# Tuning a minibinder against a Puniceicoccales nucleotidyltransferase domain

The surface this binder covered was mostly a helical stretch near the target's C-terminus, studded with aromatic and charged side chains and bordered by a loop. The target was a polymerase beta nucleotidyltransferase domain-containing protein from Puniceicoccales, and the 93-residue minibinder met it with its fourth and fifth helices.

Target sequence: MSFPKLSNFFEQQSDVCVAFLFGSRARGEAKASDWDFAVCFNGMPGSRLDDLARLERLRAALASVLSSREDCIDLVDLKRAPLNLCITVAEEGEILKGAETLELFRFYQRAWSLQEEFHFRKVNGL

Starting binder: SAIERLERLFEENGDPDEVIERILRSPDKEELQEAFIELIRRGEIPLERFFAFRKALGKAFLATEDPELMAFIRRFGRAGWEVGEEALERRQQ

The predicted pose of the binder on its target:
Amino acid sequence: MSFPKLSNFFEQQSDVCVAFLFGSRARGEAKASDWDFAVCFNGMPGSRLDDLARLERLRAALASVLSSREDCIDLVDLKRAPLNLCITVAEEGEILKGAETLELFRFYQRAWSLQEEFHFRKVNGL
Amino acid sequence: SAIERLERLFEENGDPDEVIERILRSPDKEELQEAFIELIRRGEIPLERFFAFRKALGKAFLATEDPELMAFIRRFGRAGWEVGEEALERRQQ
């Protein structure tokens, strides 16, 4: 847990309520790979184009903060992501913004409750 | 009491994975599991710790796929969601 620069960056993003680092860097894998971030934006979803523009703005800003190329930054909108990716983020992700918020609570509640239902059915032969 | 034994495990171990492992290996694991849910219902587990324990339980389940462990995880989750929702809504008003 050593990402204060990234936490400070996301704290400055007023339209982001929750941010995670996930993937190989959150797992602490020895060989460096791409940066994987997942976010929840504040408020109601915009149009698909507006949401994509917000993601692209964040991706460019993260590349600058990390002194990295944009194509080394993967960025996921958690409100549009498939459930299996949300579960991966919930299980592997390191919190960068949104600790102790209702938005983070709702994300965990949804992801883990659906995962629990899936596994409950599996282990009981349903 | 089972609550006192569980609280001692918390004091002796900072690592949520170690706490969960010790509970699951215990000859009185069912009593410790019930004590854990009771502490959650009393609001005595800070929400950040609840998430950390839930992650540890998920890891333990994947290693074993034990149906009884999944049943405990579901009860654990329901207790935490009920208490945590009320606490967070008060803080964010």

Every verdict on binding here came from a prediction, and the structures too were computed rather than measured. All mutations were in the binder. Each design was built on the current lead, initially the starting binder, and compared with it.

## L47→Y + L88→M

Both leucines touched the target's F105, and L88 also reached its T101 and L102. Predicted affinity fell sharply. The variant could not be placed reliably, so either substitution might have been responsible.

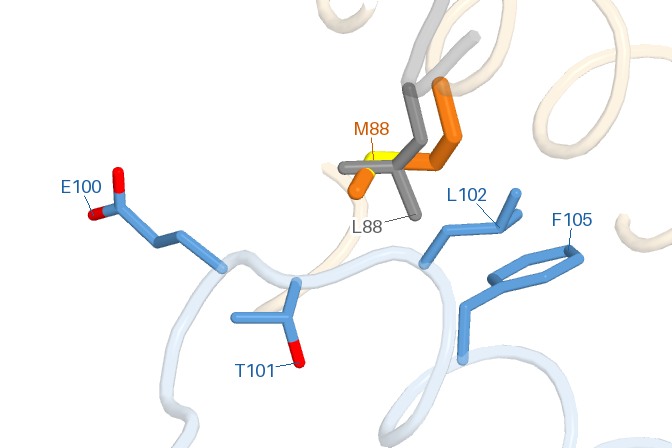
L88→M beside target E100, T101, L102 and F105, with the old side chain gray, the new one orange and target residues blue. In every panel, a dashed line is a polar contact in that particular model; some don't hold up in repeat predictions, and the text doesn't count them.

## E48→R + K55→R

E48 sat near the target's like-charged E100, while K55 lay against target W112 and hydrogen-bonded to the G93 backbone. Predicted affinity rose, and this design became the current lead.

R48 found no stable partner. R55 kept the W112 contact, leaned on target E91, and hydrogen-bonded to Y108 and the A90 backbone. Relief of charge repulsion and arginine's extra hydrogen-bond donors may both have helped.

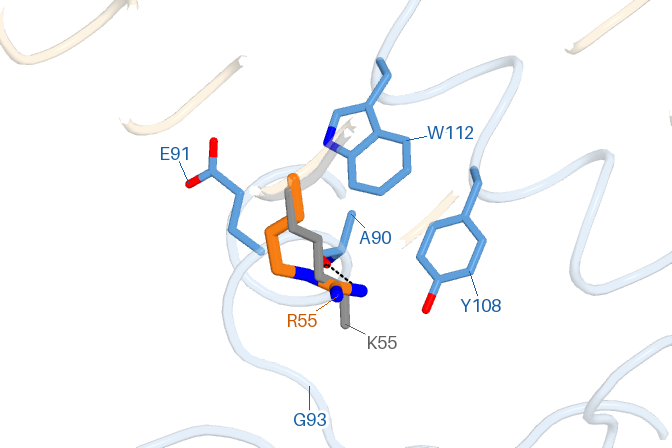
K55→R with target A90, E91, G93, Y108 and W112.

## L47→I

L47 rested on target F105. Swapping it for its isomer was predicted to weaken binding greatly. I47 still touched that ring, but binder M70 lost target H119 and binder L88 lost target T101. Branching closer to the backbone may have altered how the helix sat, though the contacts hardly explained so large a drop.

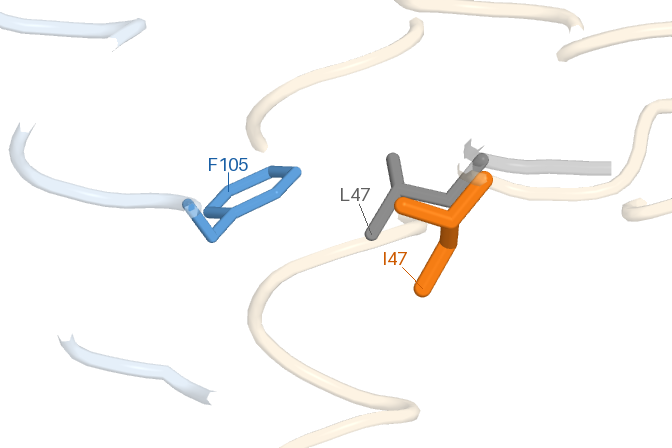
L47→I next to target F105.

## R74→K + W81→F

R74 formed a salt bridge with target E117 and lay on F120, while W81 spanned the target's F105, Y108, Q109 and W112. The variant was expected to be a much weaker binder, and its placement was uncertain. Although both swaps kept the chemical class, lost reach or a smaller ring could have mattered.

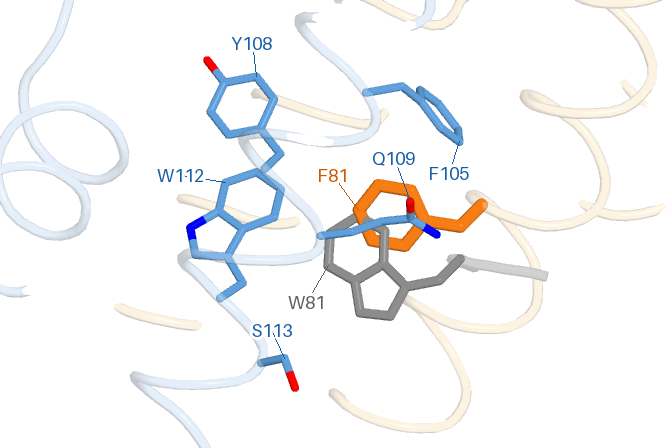
W81→F among target F105, Y108, Q109, W112 and S113.

## R54→V

R54 lay against target W112 and paired with E116. With valine there, predicted affinity decreased steeply, and no dependable binding arrangement emerged. A short, neutral side chain presumably could not replace one that both covered a ring and reached a carboxylate.

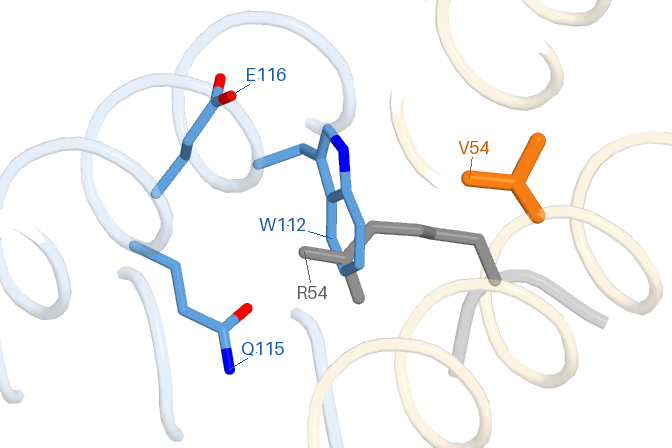
R54→V near target W112, Q115 and E116.

## R55→E + L88→G

R55 touched the target's A90, E91, Y108 and W112, and L88 its T101, L102 and F105. The pair was predicted to weaken binding severely, leaving the complex poorly defined. Glutamate would bring negative charge toward target E91, and glycine would remove a hydrophobic side chain, so both were plausible causes.

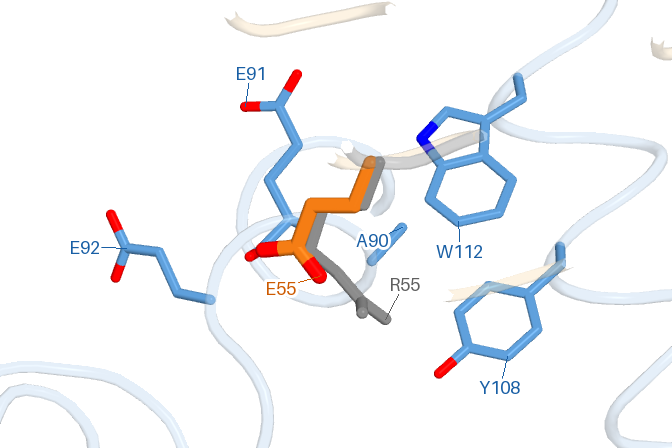
R55→E, laid onto the lead's pose, with target A90, E91, Y108 and W112.

## F51→Y + M70→Y

F51 nestled among target F105, Y108 and W112, while M70 touched target E116, H119 and F120. Predicted affinity decreased.

Y51 kept the same neighbors, but Y70 traded H119 for E117, and the binder shifted. Its R54 and F61 found new contacts, while its R55 lost target A90 and E91. A bulky ring at position 70 may have forced the move.

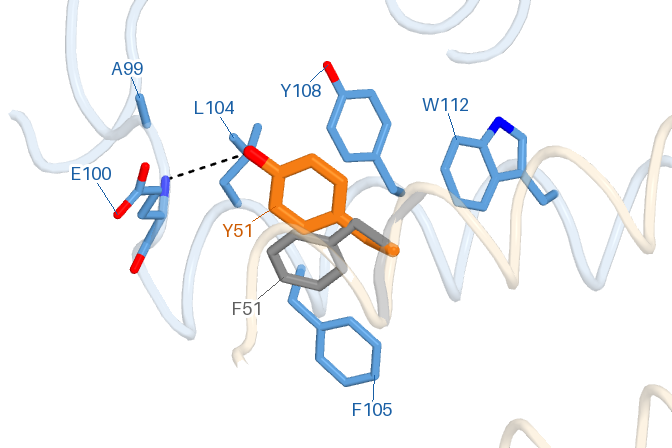
F51→Y, with the old binder laid onto the new pose, near target F105, Y108 and W112.

## F61→S

F61 lay on target H119 and V123. Serine left predicted affinity essentially unchanged, and the current lead was kept. S61 only grazed H119, and binder M70 lost target E116, suggesting that these contacts contributed little.

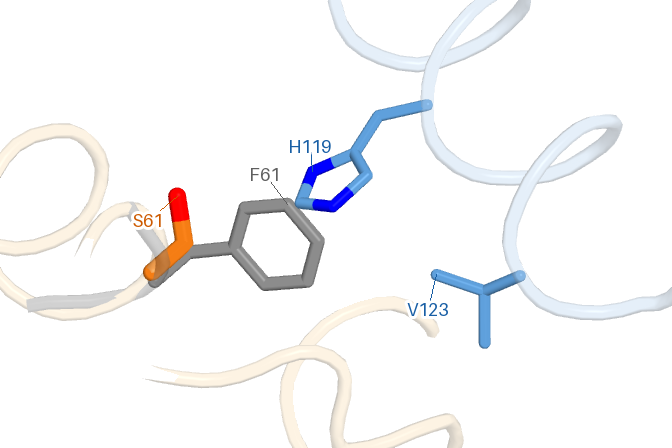
F61→S beside target H119 and V123.

## R55→F

R55 hydrogen-bonded to target Y108 and the A90 backbone, and touched E91 and W112. Phenylalanine made for a far weaker expected binder, with no trustworthy placement. A ring might suit W112, but it could not donate those hydrogen bonds, a likely reason for the loss.

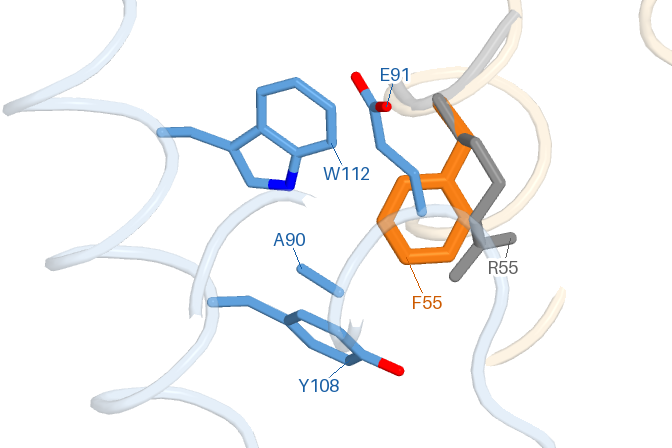
R55→F with target A90, E91, Y108 and W112.

## R54→V + R91→K

R54 contacted target W112 and E116, and binder R91 formed a salt bridge with target E100. Predicted affinity fell heavily, and the binder's position was unresolved. Valine alone had already done this, so the result said little about the lysine.

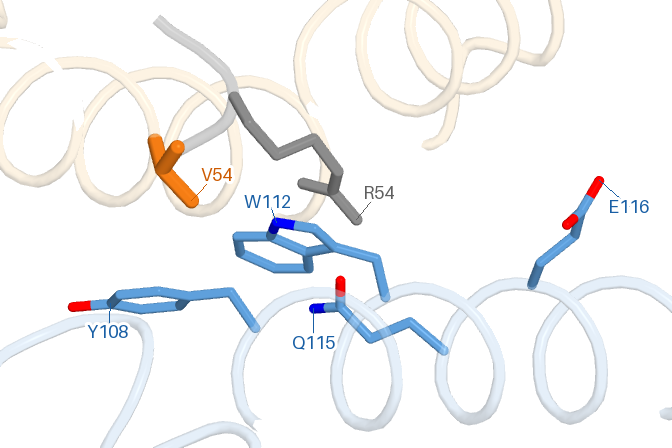
R54→V among target Y108, W112, Q115 and E116.

## E85→F

E85 touched target F105 and formed a salt bridge with R106. The mutation was predicted to weaken binding substantially.

F85 lay against target L102, F105 and R106, while binder R55 lost target E91 and binder M70 lost target H119. The added hydrophobic contact apparently could not repay the broken charge pair.

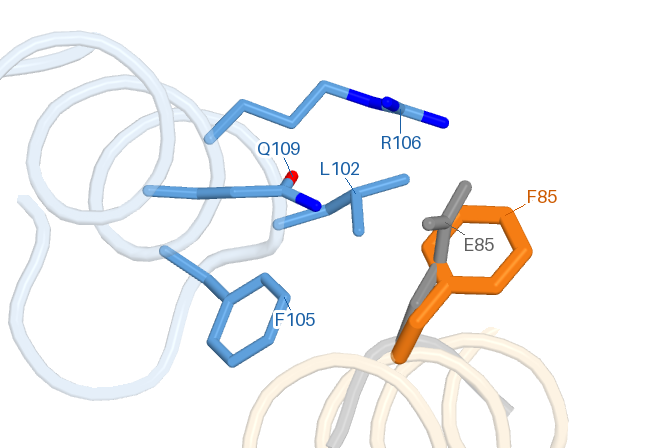
E85→F beside target L102, F105, R106 and Q109.

## R74→Y + G80→E

R74 engaged target E117 and F120, whereas G80 just brushed target F105. Predicted affinity decreased sharply, and the prediction settled on no clear complex. Tyrosine could not keep the salt bridge, and glutamate may have crowded F105, but their effects could not be separated.

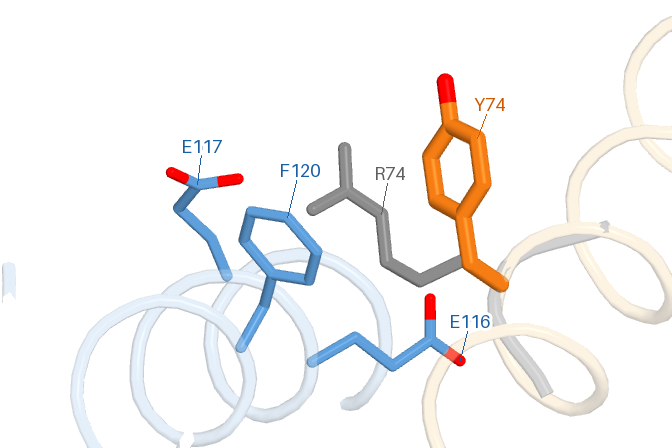
R74→Y, laid onto the lead's pose, near target E116, E117 and F120.

## F51→S + R54→M

F51 touched the target's F105, Y108 and W112, and R54 its W112 and E116. This design was expected to bind far more weakly and could not be positioned with confidence. Removing both a ring and a positive charge probably stripped too much from the middle of the interface.

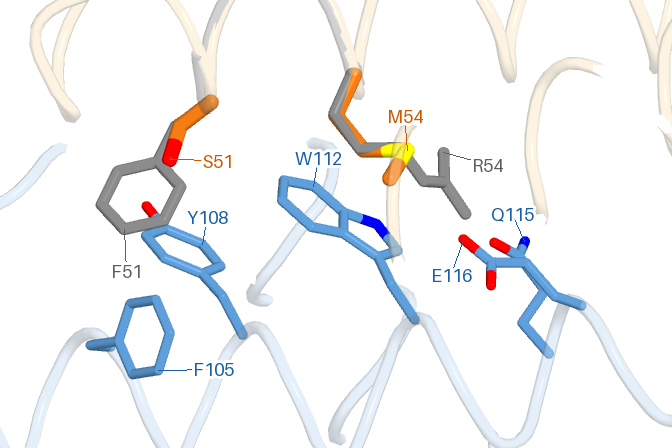
F51→S + R54→M, laid onto the lead's pose, with target F105, Y108, W112 and E116.

## F51→Y

F51, seated among target F105, Y108 and W112, was now changed on its own. Predicted affinity increased, making this the current lead.

Y51 kept Y108 and W112 and touched target L104 in place of F105. The slightly longer side chain may have filled the site better. This also pointed to M70→Y as the liability in the earlier pairing.

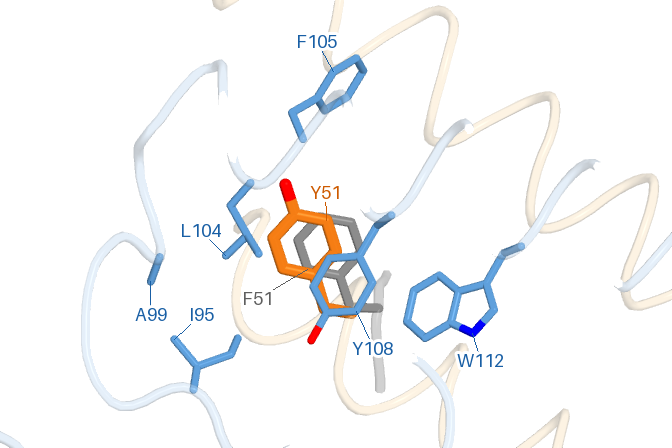
F51→Y among target L104, F105, Y108 and W112.

## R55→I + E65→T

In the current lead, R55 hydrogen-bonded to the target backbone at E91 and G93 and touched W112. E65, in a binder loop, paired with target K122. Predicted affinity fell.

I55 retained only W112, and T65 touched target V123. Binder residues 47, 50 and 51 gained contacts as M70 lost some. The missing hydrogen bonds were a likely cost, though the lost salt bridge may have contributed.

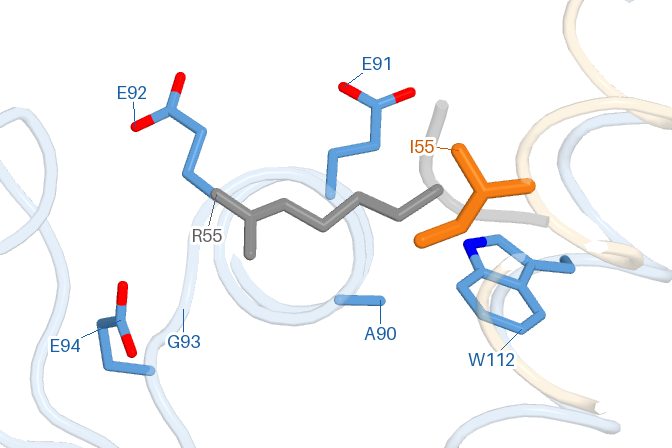
R55→I near target A90, E91, G93 and W112.

## W81→V + L88→V

W81 covered the target's F105, Y108, Q109 and W112, and L88 its L102 and F105. Two valines were predicted to weaken binding drastically, with no reliable docking arrangement. Both probably fell short of the surface, and valine also favors helices less than leucine does.

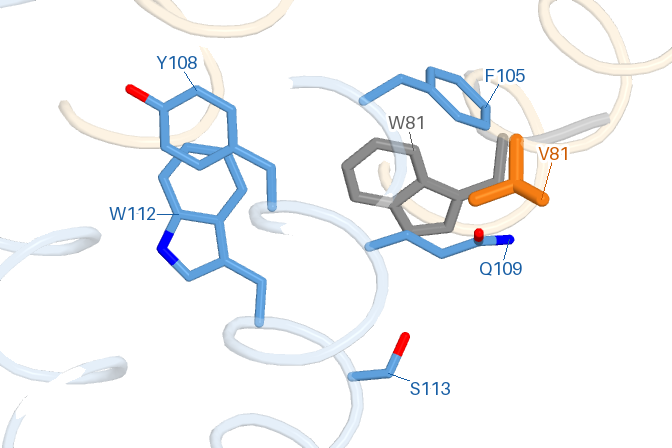
W81→V, laid onto the lead's pose, with target F105, Y108, Q109 and W112.

## R54→H + R74→N

R54 and R74 paired with target E116 and E117, and lay on W112 and F120, respectively. Predicted affinity fell a long way, and the binding mode was uncertain. Shorter, largely neutral replacements were unlikely to satisfy the two neighboring glutamates.

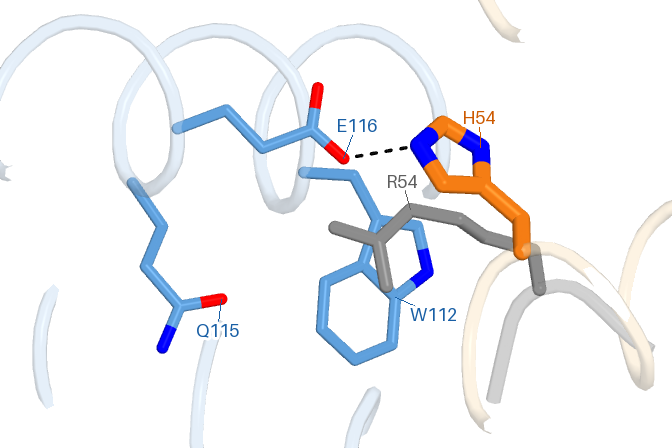
R54→H beside target W112, Q115 and E116.

## L47→M + M70→A

L47 touched target F105, while M70 lay on target E116, H119 and F120. The variant was expected to be a stronger binder and became the current lead.

M47 kept F105 and added contact with target E100, including a backbone hydrogen bond, while A70 made no lasting contact. Binder R48 and Y51 gained hydrogen bonds to the target backbone at I95 and F105, and binder F50 reached F105. Binder R55 no longer leaned on target E91, and the salt bridge from binder E65 to target K122 disappeared. A flexible methionine, less bulk at position 70, or both may have let the helices settle better.

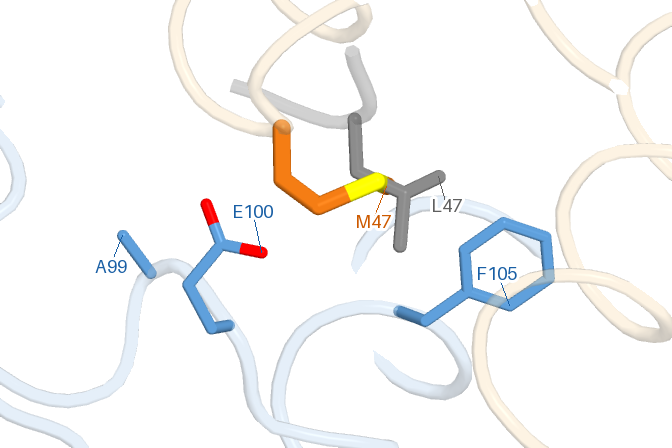
L47→M with target A99, E100 and F105.

## L88→F + Q92→M

L88 rested on target L102 and F105, and binder Q92 skimmed target E100, T101 and L102. Predicted affinity decreased greatly.

F88 touched E100, T101 and L102 but lost F105, while M92 only grazed E100. The larger ring may not have fitted leucine's spot, although neither mutation was tested alone.

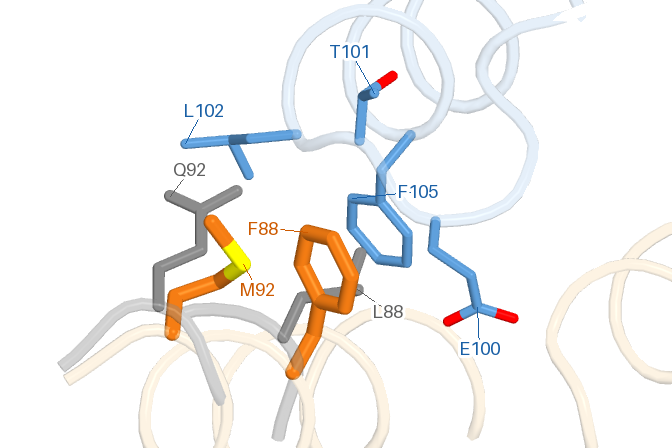
L88→F + Q92→M near target E100, T101, L102 and F105.

## What the predictions favored

The best design carried L47→M + E48→R + F51→Y + K55→R + M70→A. It was expected to be a much stronger binder than the starting design, and its interface was modelled with confidence.

Final binder: SAIERLERLFEENGDPDEVIERILRSPDKEELQEAFIELIRRGEIPMRRFYAFRRALGKAFLATEDPELAAFIRRFGRAGWEVGEEALERRQQ

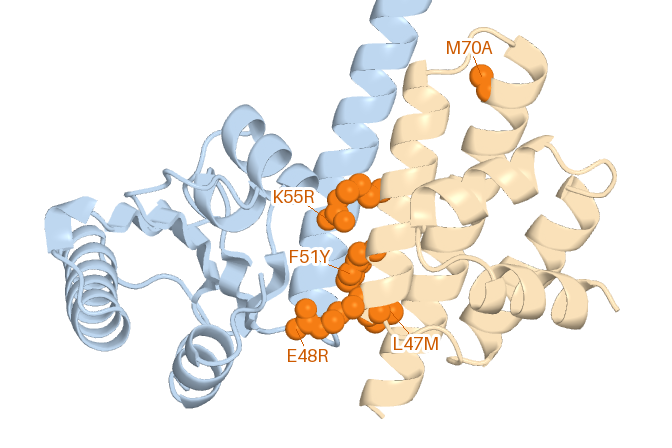
The final complex, with the target pale blue, the binder pale orange and side chains that differ from the start as orange spheres.

The predictions favored hydrophobic cover for the target's F105, Y108 and W112. On the binder, that meant tyrosine at 51, tryptophan at 81, leucine at 88, and methionine or leucine rather than isoleucine at 47. Positions 81 and 88 were only changed alongside others, so their requirements were less certain.

Around that patch, the predictions favored complementary charges: binder R54 against target E116, R74 against E117, and E85 against R106. Binder E89 and R91 also paired with target R106 and E100, though their worth was never isolated. Binder position 55 did best as arginine, hydrogen-bonding to the target backbone near A90 and E91.

The changes to avoid were trading those polar partners for hydrophobic ones, shrinking the central aromatics, and probably putting a negative charge at binder position 48 or a bulky ring at 70. By contrast, binder position 61 tolerated serine, and the best design needed only alanine at 70.